# Redesigning a minibinder against a Pseudomonas cation transporter

The target is a cation transporter from Pseudomonas, or possibly one domain of it.

Target sequence: MNLHDLSSHARAGHVDGLNLISLEGGNYYLLEARVSGQPFTLEDGHGHILHLRSLEHAREVLQPLPQLPALHLVQTQVHDEMCGMPDEPGMKPGPTSSH

Starting binder: SFYEAMIDAMSRDELIRAAEEMIRVVRREGLDRDENMRFLMRYLRQSIRALKRNPNDKEAEERLMHAARMVIREMIDLLNQ

Folding the sequences together gives this model.
Amino acid sequence: MNLHDLSSHARAGHVDGLNLISLEGGNYYLLEARVSGQPFTLEDGHGHILHLRSLEHAREVLQPLPQLPALHLVQTQVHDEMCGMPDEPGMKPGPTSSH
Amino acid sequence: SFYEAMIDAMSRDELIRAAEEMIRVVRREGLDRDENMRFLMRYLRQSIRALKRNPNDKEAEERLMHAARMVIREMIDLLNQ
């Protein structure tokens, strides 16, 4: 699906969600559009996955398109077992200063 | 296509095993020299790990199915060049 296809589906009211999926091992993102309950990856019109560098870059790419749902950042890592401790008063104020 | 229908019929564990086999095939055939295939391999591997981490996550399963379909499409395209 390219950006032209996404625009067409959005005008028809069929775009159910937009997810920015972070890829591990690099600072790369892909854009998933959910159209009528089905996932599609955004492509550059040559059949290649659109490579995005950041949430800001994704917003710039999407800015010209009308009638899009909110863009959500999706992390494929649900929990970082080494660093994913909850922040509570008295345990870890801010990012790890008291451990 | 036939491969897409097979993916849709797979259980979670079958899908994971098939996706892992796709990675081995891509590496063995040297198809990961292609930039788009390298990106797809990162997406596929990450999708496998996400589903293994949360086996009941429907979105993770749907993403893995989608990633696998994209890999198959790209494999076919590269082998026909």

All structures and rankings here are computed predictions of the interface, and none has been checked by experiment.

1. Y43W + E59I ranks better than the starting design and becomes the running best. On binder helix 3, Y43 lies against target L23 and L30, and the larger tryptophan also reaches target I21. On helix 4, the new I59 only grazes target R34. Fuller coverage of a hydrophobic patch is the likelier explanation, although the swaps are not tested separately.

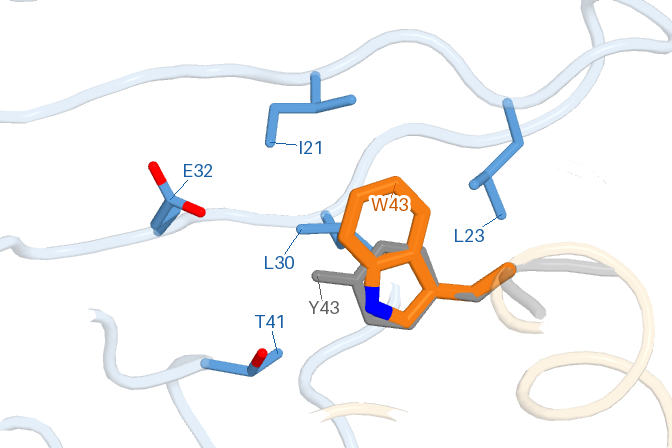
Y43W near target I21, L23 and L30, with the old side chain gray, the new one orange and target residues blue. In every panel, a dashed line is a polar contact in that particular model; the discussion ignores those that don't recur across predictions.

2. E35T + F39H ranks far worse than the running best. On helix 3, E35 touches target H51, while F39 nestles among target L23, Y28, L30, I49 and H51. The mutant cannot be placed reliably on the target. Histidine may be too polar for this largely hydrophobic site.

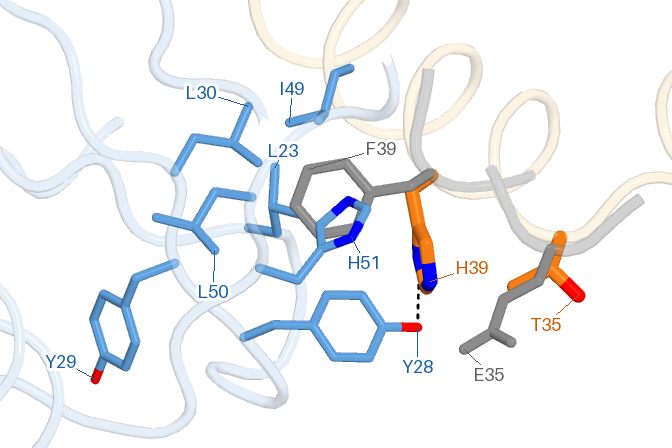
E35T + F39H near target Y28, I49 and H51.

3. F39H + Q46H ranks lower. Binder H39 makes a hydrogen bond to target Y28 but loses touch with target L23 and L30. Farther along helix 3, H46 gives up the glutamine's hydrogen bonds to target T76 and the backbone of target S22 and E24. The new bond apparently cannot offset these losses.

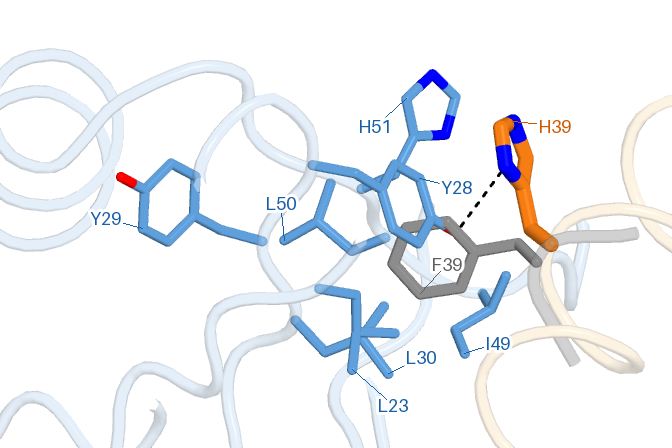
F39H beside target L23, Y28 and L30.

4. With N36D + Q46D, the design ranks far lower. Both original helix 3 amides form hydrogen bonds to the target backbone, N36 at target I49 and Q46 at target S22 and E24. No dependable binding geometry emerges. Aspartate cannot donate a hydrogen bond, and at position 46 it may also repel target E24.

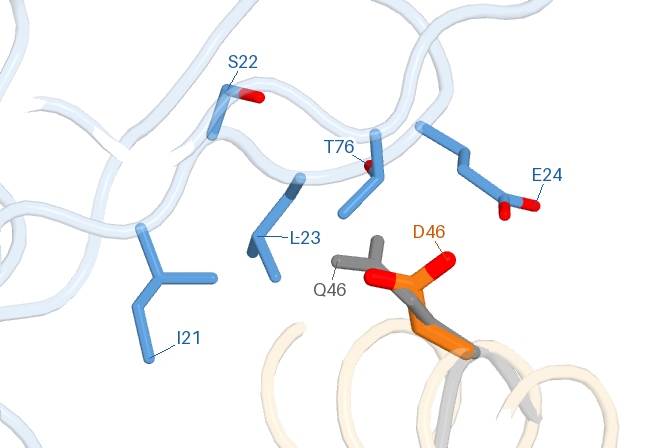
Q46D, overlaid on the earlier pose, near target S22, E24 and T76.

5. F39R + Q46F ranks far worse. The mutant puts a charge where a ring meets hydrophobic target residues, and a nonpolar ring where an amide bonds to the target backbone. Either mismatch could explain why its placement is uncertain.

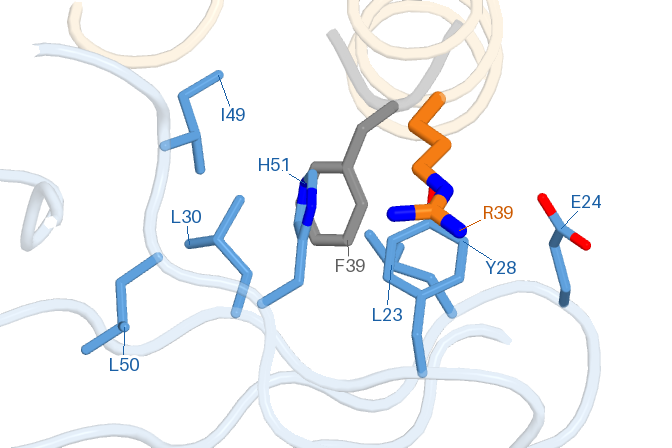
F39R among target L23, Y28 and I49.

6. The mutant N36I + E62L ranks much lower. In the running best, binder N36 rests on target H48 and bonds to the neighboring backbone, while E62 on helix 4 forms a salt bridge with target R34. Aliphatic side chains can supply neither polar interaction, which may be why no convincing complex is predicted.

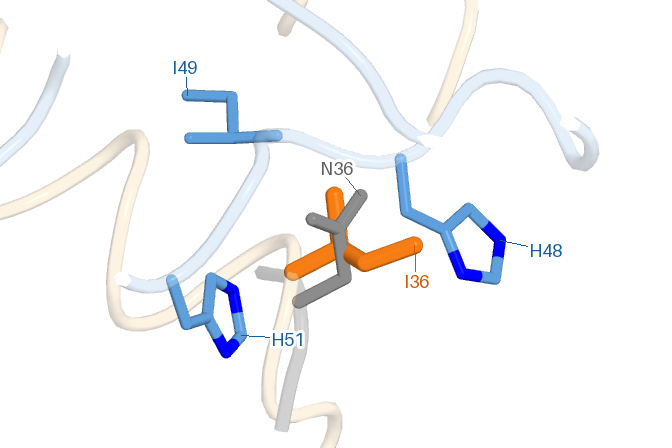
N36I, overlaid on the earlier pose, near target H48 and I49.

7. F39I + E74V ranks worse. Of the phenylalanine's partners, isoleucine keeps only target H51, and binder R42 and Q46 lose their hydrogen bonds to the backbone of target E24. Since E74 on helix 4 merely brushes target H48, the missing ring is the more plausible cause. Hydrophobicity alone seems insufficient at position 39.

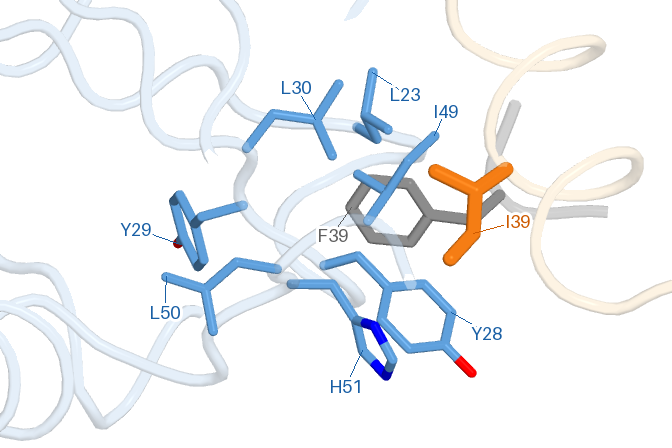
F39I near target L23, Y28 and H51.

8. F39N + R73K ranks far lower. Asparagine offers little of the nonpolar surface that binder F39 presents. Lysine keeps the charge of R73 on helix 4, but may not reach both target E43 and the backbone of target G47 as arginine does. Without a trustworthy model of the complex, both explanations are tentative.

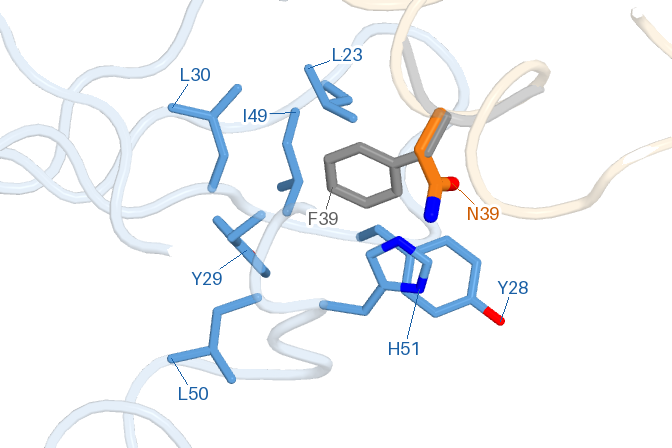
F39N, overlaid on the earlier pose, near target Y28, I49 and H51.

9. Carrying N36D + H66R, the binder ranks much worse. On helix 4, H66 sits against target F40 and forms hydrogen bonds with target T41. A long, charged arginine may fit poorly against this strand, but the mutant's position is unresolved, and the aspartate could equally be responsible.

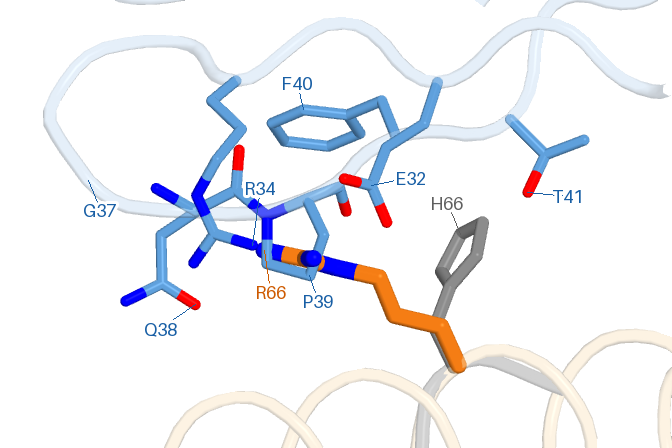
H66R, overlaid on the earlier pose, near target P39, F40 and T41.

10. F39M + Q46N ranks far worse. Both swaps are conservative, yet the binder finds no well-defined position. Methionine lacks the flat face of phenylalanine, and asparagine may be too short to carry its amide to target S22, E24 and T76. Shape and reach appear to matter alongside chemical class.

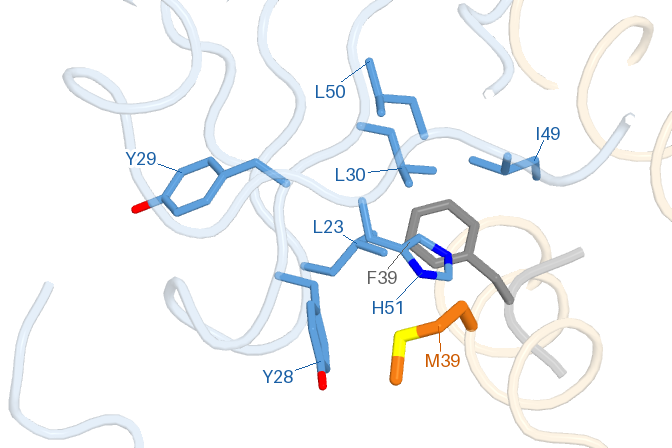
F39M among target L23, Y28 and H51.

11. H66N + E74Q ranks far better, and both swaps pass into the running best. Binder N66 keeps a hydrogen bond to target T41 but loses the histidine's contacts with that residue's backbone and with target F40. Binder Q74 has no lasting partner. The contacts do not explain the gain, and neither swap can be credited alone.

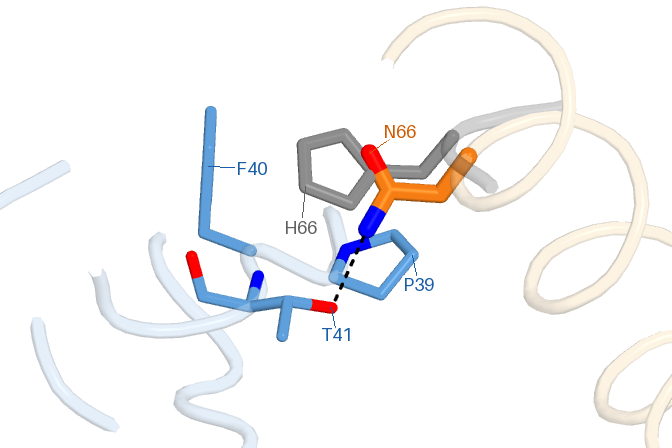
H66N beside target P39, F40 and T41.

12. R49K + N66R ranks far lower than the new running best. The binder adopts a different pose, with R66 leaving target T41 to lie against target I21 and V74 and pair with target E32. On helix 3, K49 lacks the arginine's salt bridge to target E24. The new contacts seem a poor trade for the earlier arrangement.

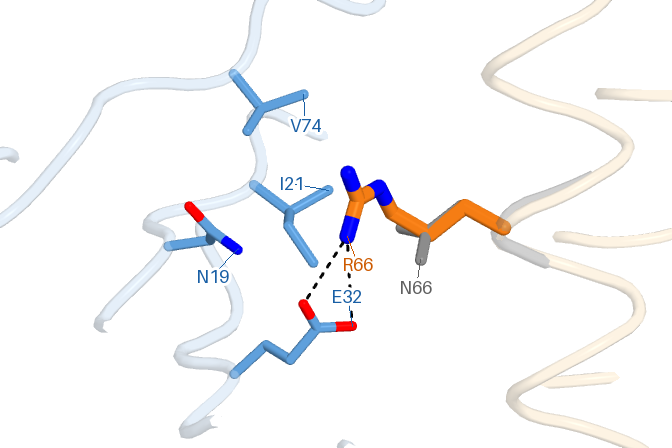
N66R near target I21, E32 and V74, with the old binder overlaid on the new pose.

13. The pair R63H + N66I ranks far worse. On helix 4, R63 forms a salt bridge with target E32, which a shorter, mostly neutral histidine is unlikely to preserve. The isoleucine side chain cannot form a hydrogen bond with target T41. Either loss might account for the mutant's unreliable placement.

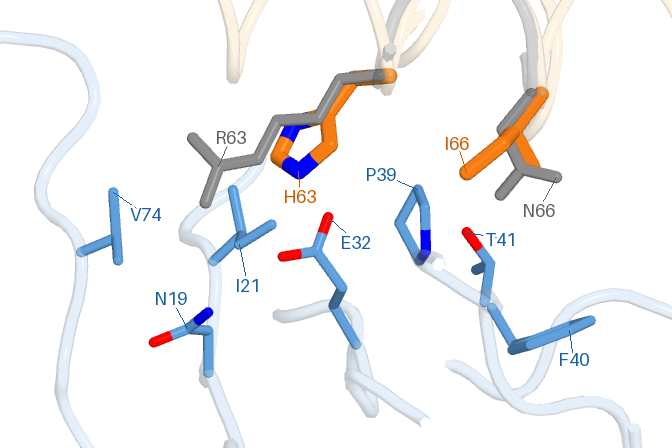
R63H + N66I, overlaid on the earlier pose, near target E32 and T41.

14. F39N + R49E ranks much lower. Binder N39 only skims target Y28 and I49 and no longer reaches target H51. Reversing the charge at binder position 49 removes the salt bridge to target E24. Helix 3 thus loses packing and a charge pair together, and a new bridge from binder R42 to target E24 appears not to compensate.

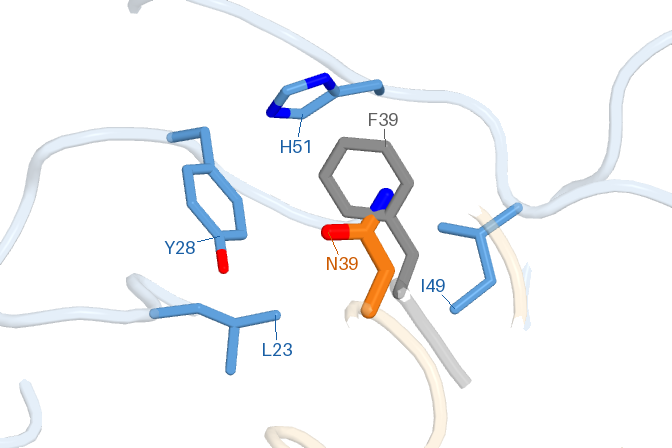
F39N near target L23, Y28, I49 and H51.

15. With N36D + I59E, the mutant ranks far worse. Binder D36 exchanges the hydrogen bond to the backbone of target I49 for bonds to target H48 and H51, while the restored binder E59 makes no steady contact. The pose shifts, separating binder W43 from target I21 and binder M70 from target T41. This lost packing may outweigh the added bonds.

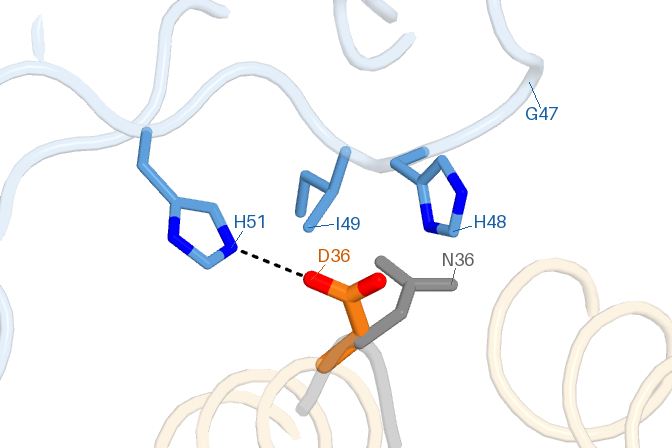
N36D beside target H48, I49 and H51.

16. A67M + R69K ranks far higher and takes over as the running best. Neither original helix 4 residue touches the target consistently, nor does the new lysine, but methionine reaches target I49. Binder W43 also gains contact with target S22, Y29 and I49, although binder N36 loses its bond to the target backbone. A better filled hydrophobic center probably explains the gain, though a contribution from K69 cannot be excluded.

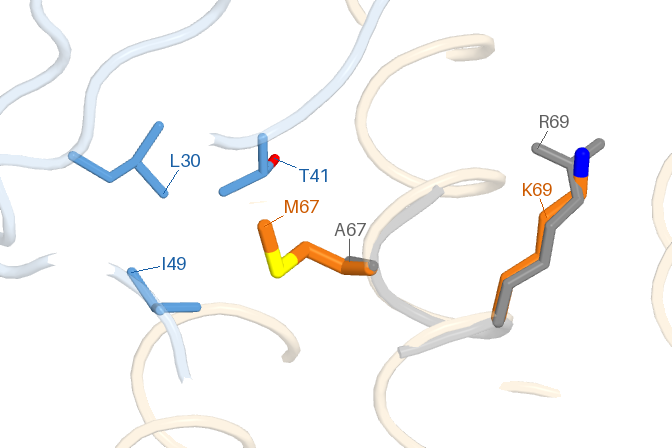
A67M + R69K with target L30, T41 and I49.

17. N36D + R49K ranks much worse than this running best. Binder N36 now simply rests on target H48, and binder R49 still pairs with target E24. The mutant yields no credible pose. Every mutant containing either swap has ranked far lower, which casts suspicion on both without isolating either.

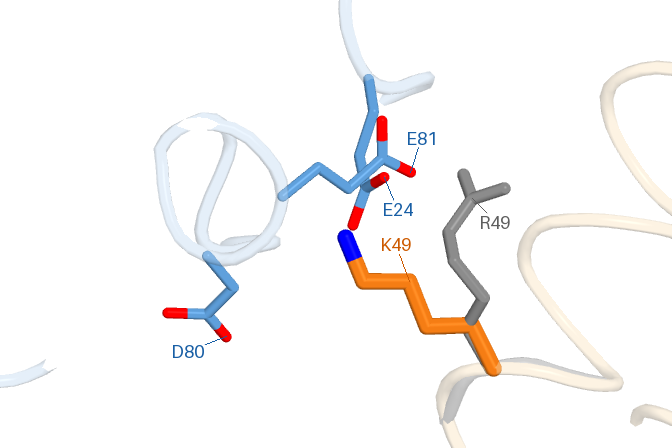
R49K, overlaid on the earlier pose, near target E24, D80 and E81.

18. The combination F39W + W43Y ranks far lower. Binder W39 touches the same target residues as phenylalanine, so its bulk adds no partners. Tyrosine at 43 loses target I21, S22, Y29 and H51, including a hydrogen bond to the histidine, and binder M67 parts from target I49. This suggests that tryptophan is most useful at position 43.

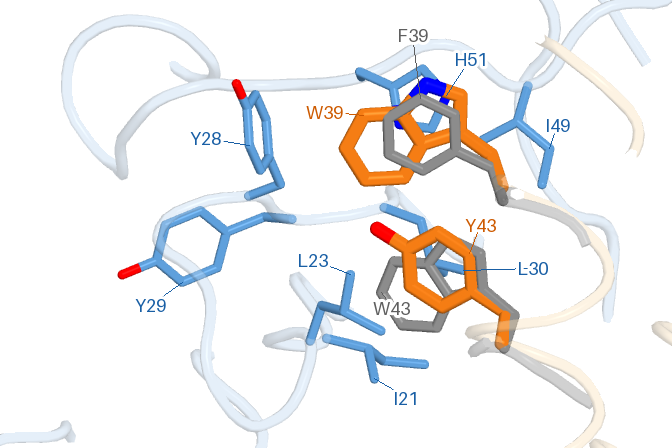
F39W + W43Y among target I21, L23, Y28 and H51.

19. M67Y + R73H ranks far worse. A rigid tyrosine may not fit where flexible methionine meets target I49. Histidine probably cannot replace the arginine's salt bridge to target E43 or its hydrogen bond to the backbone of target G47. The predicted complex is too uncertain to distinguish these causes.

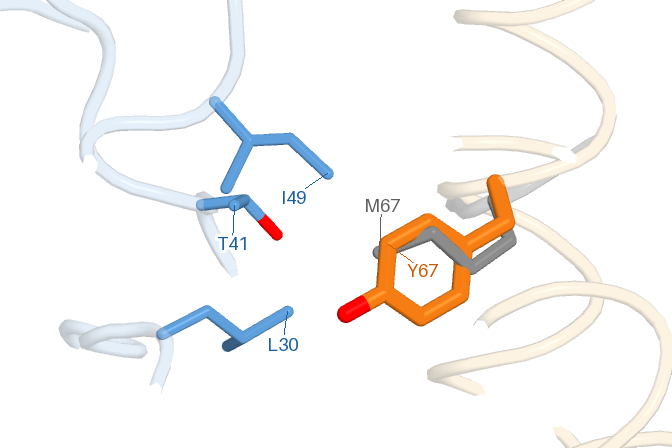
M67Y, overlaid on the earlier pose, near target L30, T41 and I49.

The best design overall carries Y43W + E59I + H66N + A67M + R69K + E74Q. It ranks far better than the start, and its interface is predicted with confidence.

Final binder: SFYEAMIDAMSRDELIRAAEEMIRVVRREGLDRDENMRFLMRWLRQSIRALKRNPNDKIAEERLMNMAKMVIRQMIDLLNQ

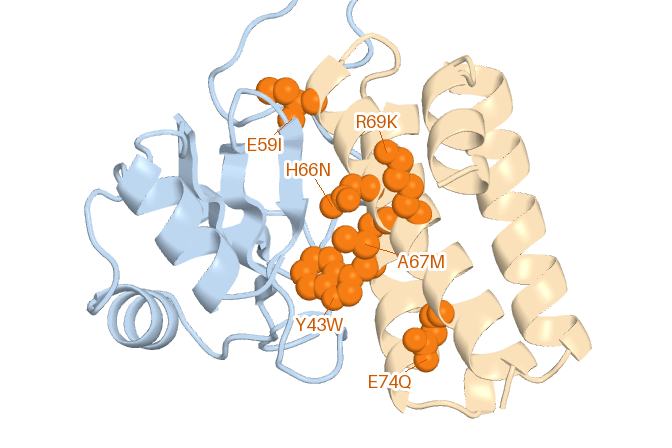
The final complex, with the target pale blue, the binder pale orange and side chains that differ from the start as orange spheres.

The predictions favor a binder that covers the target's hydrophobic patch around I21, L23, Y28, L30 and I49. On the binder, this calls for phenylalanine at 39, tryptophan at 43 and methionine at 67, supported by L40 and M70. Around that center, they favor amides at 36, 46 and 66, with glutamine at 46 reaching the target backbone. Complementary charges complete the rim: binder R49, R63 and R73 pair with target E24, E32 and E43 respectively, and binder E62 pairs with target R34.

Changes to avoid on the binder are replacing F39 or Q46, putting aspartate at 36 or arginine or isoleucine at 66, and shortening, neutralizing or reversing the residues that form salt bridges. Because every mutant combines swaps, these preferences remain inferences, best supported where the pattern recurs, as it does at positions 36, 39 and 46.